Substitutions in a minibinder against a Rieske iron-sulfur subunit

The target was the Rieske iron-sulfur subunit of the cytochrome bc1 complex from Nocardioidaceae, an electron-transfer protein. The site combined an acidic patch with loops containing cysteine and histidine, and the binder was an 80-residue helical protein. Nothing was measured in the laboratory: all structures and effects on binding are computational predictions.

Target sequence: MPAKATRRTVLRGALLTGAVMPVLAACGAEDDTSSPSGESTAGGEVIASTDDVPEGGGLIVEDSEVVITQPKAGTFLGFTSICTHQGCQVAEVADGSINCNCHGSKFSIQDGSVVSGPATAPLAEAPLVVSDKEIILA

Starting binder sequence: SEERYVRRLEEFLEREGIRDRRLRRALRRLFRRALRAEDAYEANEAFLEAAAREFRRAGMKASARFRRFIRQLIAEYYPP

Backbone model:
């Protein structure tokens, strides 16, 4: 009976009020990986894997309204995916820019600055933490 | 005209299976109110915040698809 089960491992409810038993408690179906969407503001939410972000490109995470870019291998940056012109969601990342399809604004994957209008303000930064291959919205 | 955009909202709600009549009525009212804003950015922020509360009251959550649709719909209502 063990050791590691120090209960505080991933306990959900401590103690035996019907929480799980050996069936799932030991398994991976754990809580932390079950649904990263939804909470939006909870620090520590995994929103993407580094493997999903193209080098020299980016990934739009619609549920979090964040675009993640990788301007150089191993460097990951986050920005709001909400265009500063009129609030549309940006549609793609291509050729070094984050592109809004509503009126054609483009923003740099390097720092969110405006590459071409009609937007005039940069995308605000969305701080990220990268741990192993997980990208976490801070 | 405003009515064309309200109709597009209603068509979207139908396609997404959002059939709760109280929720749909609230979303229409909030949408019309939001279109009084000076620009699309302000309208989008006001509408989406209020809509999220109405979805939660109905025991639901506004999906990413809903939010993307609204942002584009409202932006189209306003001149570039």

In the starting model, binder helix 4 faced the acidic patch (target E62, D63 and E65) and reached target I82, G87, C88 and C102. Binder helix 3 and the C-terminal tail converged on target Q86, and the last residue, P80, rested against target H103. All substitutions were in the binder. Each variant was built on and compared with the baseline, the best design up to that point.

1. A40H and R67Y replaced an alanine that lay against target Q86 and an arginine that formed a salt bridge with target E65 and a hydrogen bond to the D63 backbone. Predicted binding was much weaker, and no reliable complex was obtained. Tyrosine cannot supply the positive charge that suited the acidic patch, and histidine may have crowded target Q86.

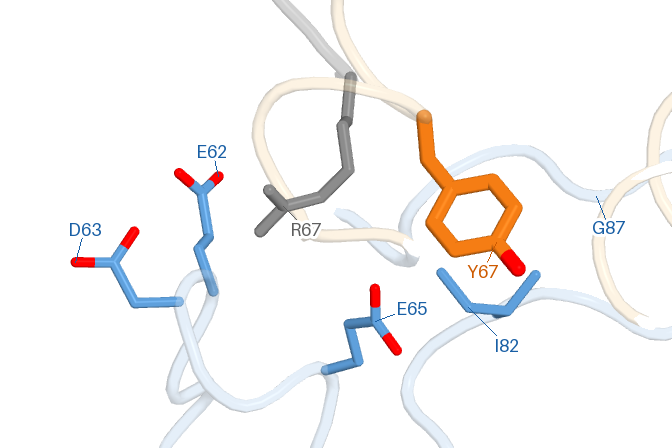
Binder substitution R67Y near target E62, D63 and E65, with the old side chain in gray, the new one in orange and target residues in blue. In every panel, a dashed line is a polar contact in that particular model; the discussion ignores those that don't recur across predictions.

2. A40K and P79S altered two contacts with target Q86, the packing of A40 and a hydrogen bond from the P79 backbone. The variant scored far below the baseline and could not be placed with confidence. Lysine may have been too long for the space, while serine may have loosened a tail that proline held in position.

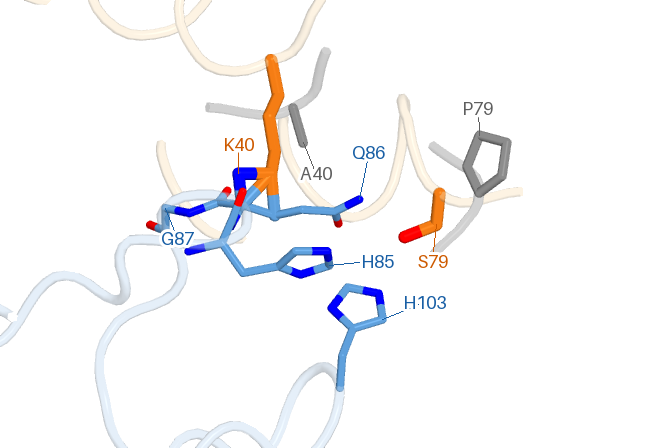
Binder substitutions A40K and P79S beside target H85, Q86, G87 and H103.

3. A75L and Y78G changed two marginal contacts: A75 grazed target Q86, C88, C102 and H103, and Y78 grazed Q86. The pair was predicted to weaken binding sharply, leaving the binding mode uncertain. An alanine close to four target residues may have had little room to grow, and glycine probably made the tail more flexible.

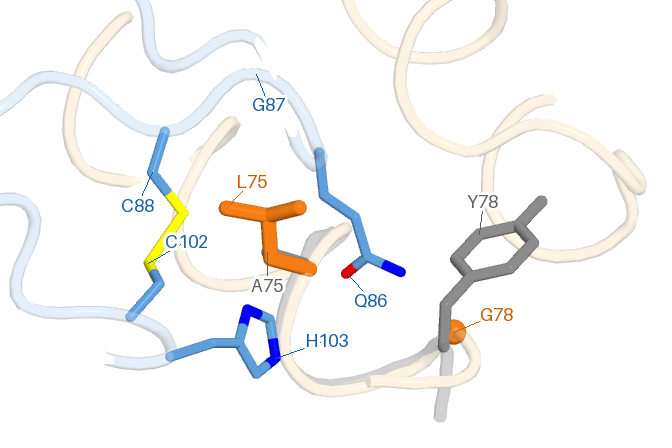
Binder substitutions A75L and Y78G near target Q86, C88, C102 and H103, overlaid on the earlier pose.

4. A75M and Y78F revisited the same light contacts with the target loops. This variant also underperformed severely in silico and gave no dependable pose. Phenylalanine removed only a hydroxyl group, which made crowding by methionine a plausible cause, although neither change was tested alone.

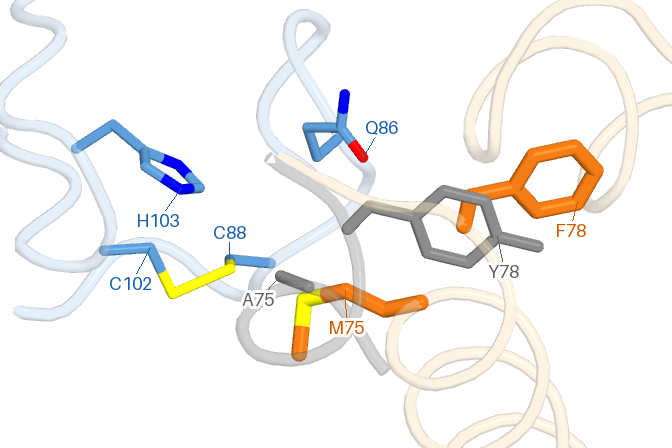
Binder substitutions A75M and Y78F near target Q86, C88, C102 and H103.

5. A64M and R67L replaced the alanine nestled against target E62 and D63 and the arginine paired with E65. Together they were expected to reduce affinity greatly, and the model did not settle on an arrangement. Both new side chains were hydrophobic, probably a poor match for carboxylates that need water or polar partners.

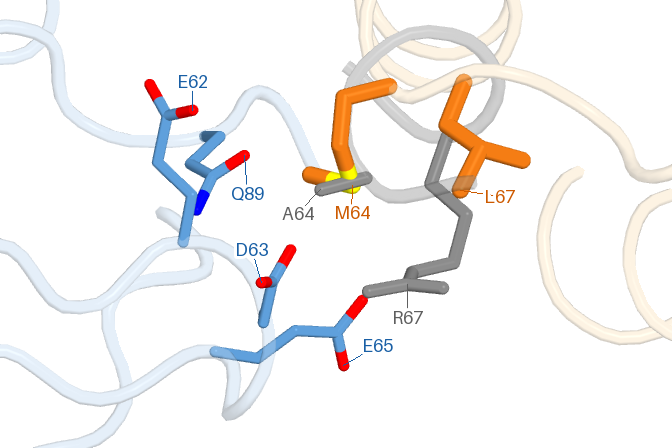
Binder substitutions A64M and R67L near target E62, D63 and E65.

6. A64I and R67Q changed the same two contacts with the acidic patch, this time leaving position 67 polar. Predicted binding was again far weaker, with no trustworthy pose. Glutamine can donate hydrogen bonds but cannot form a salt bridge, and the branched isoleucine may have fitted badly where alanine sat.

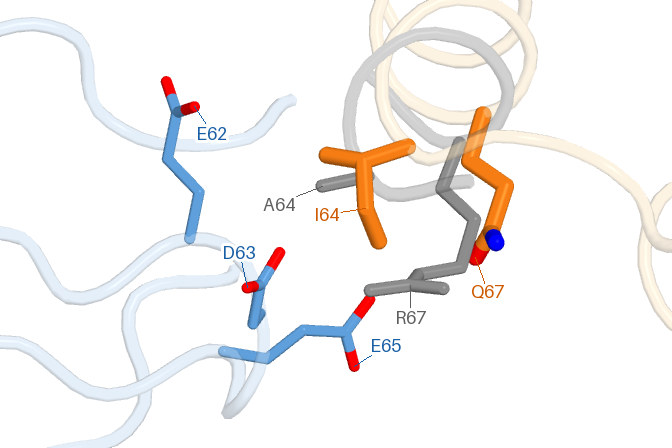
Binder substitutions A64I and R67Q facing target E62, D63 and E65.

7. A40V and Y41A altered neighbors in helix 3 that both packed against target Q86, with Y41 also covering G87. The variant scored below the baseline. V40 still met target Q86, but A41 made no consistent contact and the binder shifted, losing the hydrogen bond from N44 to the target Q86 backbone and the packing of P80 on target H103. The tyrosine ring had probably helped to seat the helix on this loop.

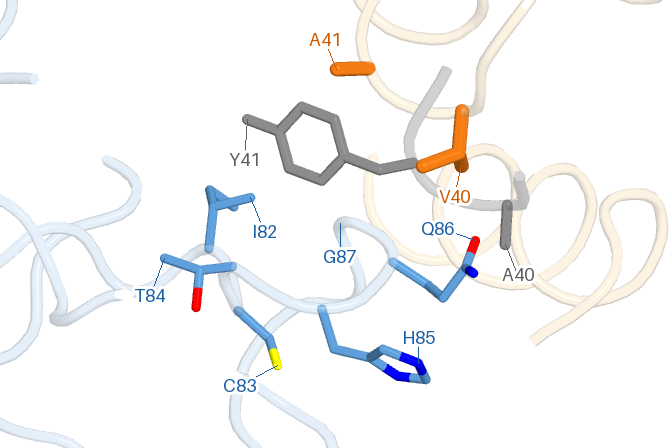
Binder substitutions Y41A and A40V along target residues I82 to G87.

8. A40Y, R67H and R68K replaced the alanine at target Q86, the arginine paired with target E65, and a second arginine that packed against target E62 and formed a salt bridge with it. The combination was predicted to weaken binding substantially, and its placement was unreliable. Lysine kept the charge at position 68, but histidine is shorter than arginine and mostly neutral, and tyrosine added considerable bulk at position 40. Any of the three could have contributed.

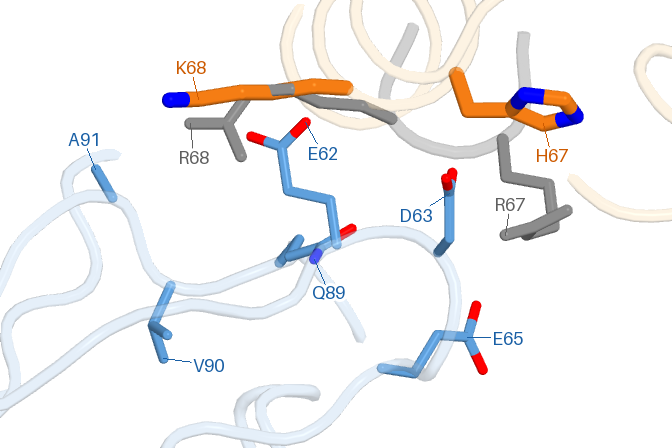
Binder substitutions R68K and R67H near target E62, D63, E65 and Q89.

9. I74L and Y78F were conservative changes to an isoleucine with no regular target contact and the tyrosine that brushed target Q86. Predicted binding was weaker, and the complex could not be modelled confidently. Such sparse contacts did not explain the result, but it showed that a variant carrying Y78F could lose ground even with A75 intact.

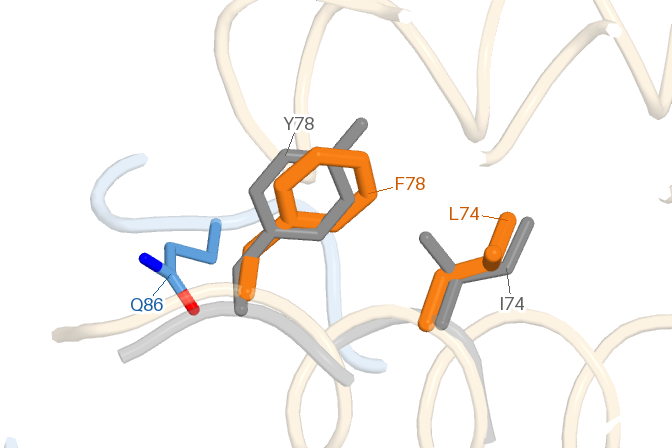
Binder substitutions Y78F and I74L near target Q86, overlaid on the earlier pose.

10. R4E and Y78K reversed a charge in helix 1, where R4 had no stable target contact, and replaced the tyrosine at the edge of target Q86. The pair was predicted to strengthen binding greatly, and both substitutions entered the baseline. Neither new residue engaged the target consistently, and binder R67 lost its hydrogen bond to the target D63 backbone, so direct contacts did not account for the gain. An effect on the binder's own fold or charge distribution was possible.

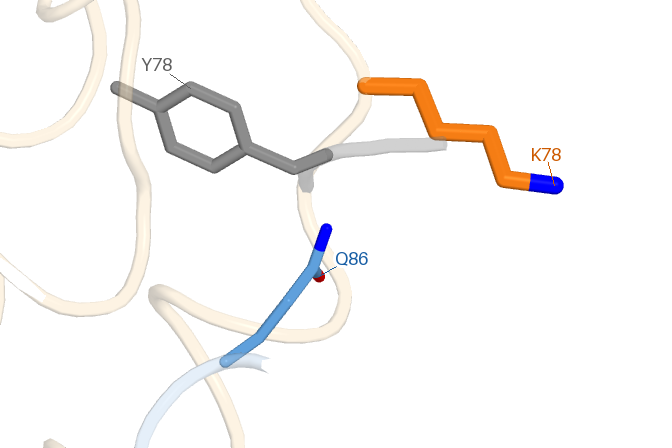
Binder substitution Y78K near target Q86.

11. A40I, R67D and R71H changed the alanine at target Q86 and both arginines paired with target E65. R71 also packed against target I82, G87 and C88 and donated a hydrogen bond to the G87 backbone. The variant scored far below the new baseline and yielded no credible pose. Aspartate would be expected to repel the acidic patch, and histidine probably could not span the patch and the loop as arginine had.

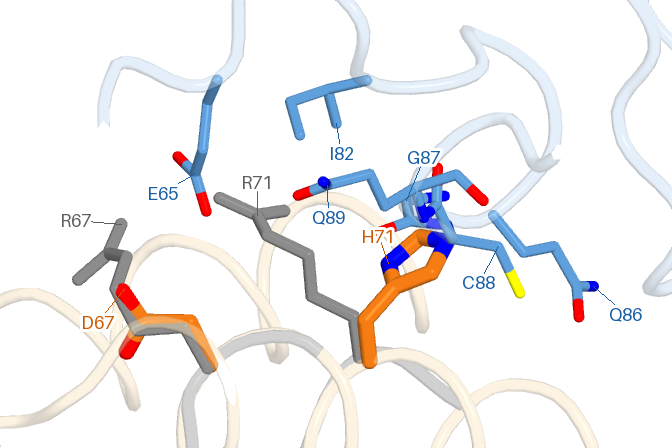
Binder substitutions R71H and R67D near target E65, I82, G87 and C88, overlaid on the earlier pose.

12. E45R and E49R reversed two charges in helix 3, where E45 skimmed target I82 and E49 made no lasting contact. The changes were expected to reduce affinity. The binder moved and its R68 gained packing against target E62, but neither new arginine found a steady partner. Extra positive charge apparently offered little at positions that did not reach the acidic patch.

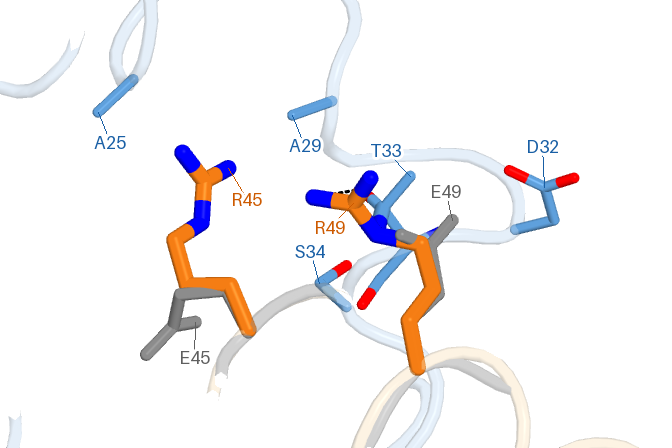
Binder substitutions E49R and E45R with target A25, A29, D32, T33 and S34, the earlier binder overlaid on the new pose.

13. A62P, E76D and K78H changed three residues without persistent target contacts, in the loop before helix 4, near the end of that helix and in the tail. The variant outperformed the baseline in silico, and all three were carried forward. H78 lightly touched target Q86, while P62 and D76 remained out of contact. Proline may have stiffened the approach to helix 4, but the gain could not be assigned to one substitution.

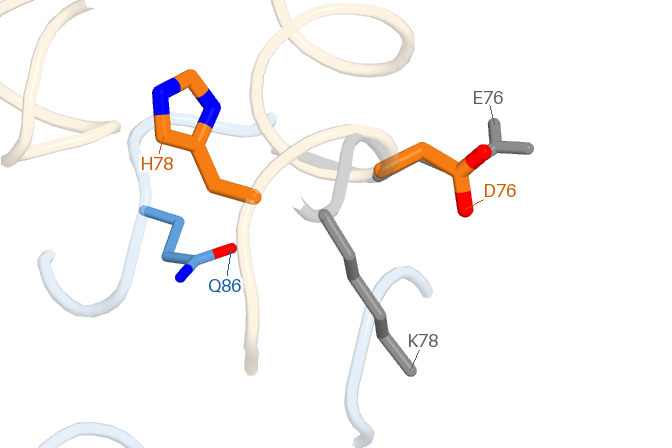
Binder substitutions K78H and E76D near target Q86.

14. E45I, R68P and P79Q replaced the glutamate skimming target I82, the arginine paired with target E62 and the proline whose backbone bonded to target Q86. Predicted binding was much weaker, with no well-defined complex. Proline at position 68 removed the charge needed for the salt bridge and probably distorted helix 4, while glutamine may have relaxed the tail.

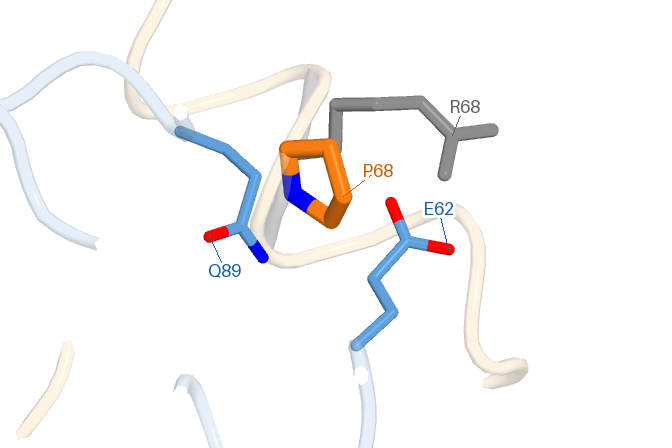
Binder substitution R68P near target E62 and Q89, overlaid on the earlier pose.

15. A64G, Q72Y and A75F altered three packing residues of helix 4: A64 lay against target E62 and D63, Q72 against C102, and A75 by now against Q86. The set was expected to reduce affinity markedly, and the binder's position was uncertain. Glycine tends to destabilize helices, and two aromatic rings may have overfilled the space next to the target loops.

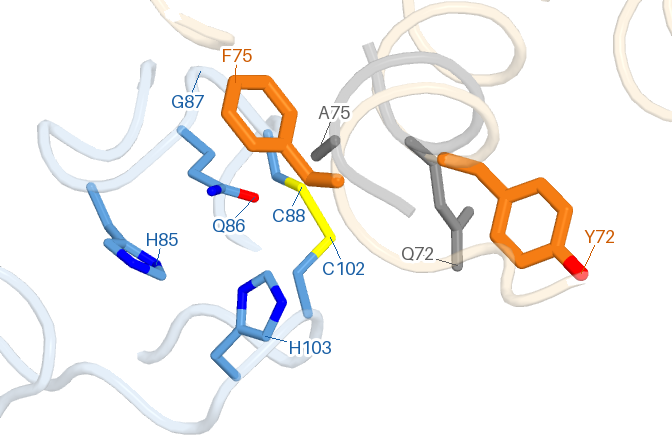
Binder substitutions Q72Y and A75F near target Q86, C88, C102 and H103, overlaid on the earlier pose.

16. R68Y, Q72Y and H78T replaced the salt-bridge partner of target E62, the glutamine against target C102 and the histidine brushing target Q86. The variant underperformed the baseline by a wide margin in silico. In a shifted pose, Y68 packed against target Q89, Y72 only grazed target C88 and C102, and T78 had no steady contact. Binder P79 also lost its hydrogen bond to target Q86. The new aromatic packing apparently did not make up for the lost polar interactions.

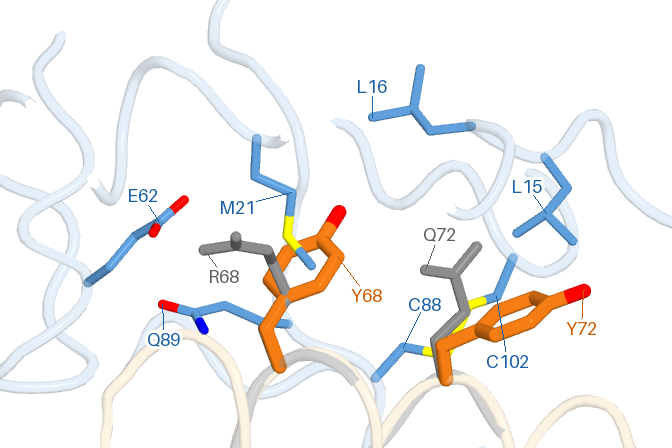
Binder substitutions R68Y and Q72Y near target E62, C88, Q89 and C102, the earlier binder overlaid on the new pose.

The best design was variant 13, which differed from the start by R4E, A62P, E76D and Y78H. Its predicted binding was far stronger than that of the starting design, and its interface was modelled with confidence.

Final binder sequence: SEEEYVRRLEEFLEREGIRDRRLRRALRRLFRRALRAEDAYEANEAFLEAAAREFRRAGMKPSARFRRFIRQLIADYHPP

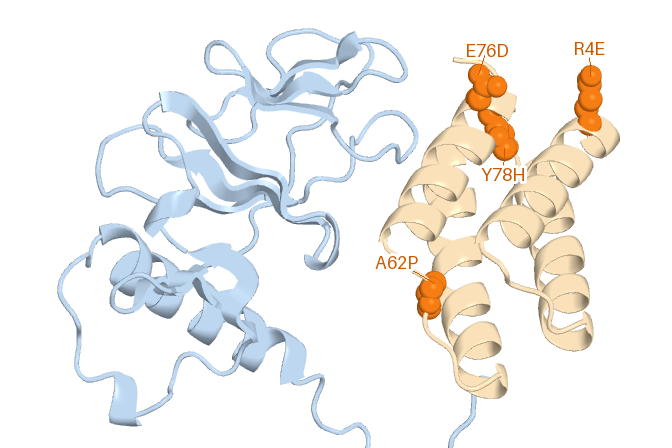
The final complex, with the target in pale blue, the binder in pale orange and side chains that differ from the start as orange spheres.

The predictions favored long, positively charged side chains on helix 4 facing the acidic patch. In the final model, binder R67 paired with target D63 and E65, R68 paired with E62, and R71 linked E65 to the loop at I82, G87 and C88. Target Q86 was the other focus, packed by binder A40, Y41 and A75 and hydrogen-bonded by N44 and the P79 backbone. The models favored keeping alanine at binder positions 40, 64 and 75, an aromatic ring at 41 against target T84, Q86 and G87, glutamine at 72 against target C102, and proline at 79.

The predictions argued against removing the interface arginines, enlarging the closely packed alanines, placing proline or glycine within helix 4, and adding arginines at positions 45 and 49. Because every variant combined substitutions and N44 was never changed, these single-position preferences remained inferences. Both predicted gains came from leaving the main contact residues intact and changing positions at the edge of the interface or away from it.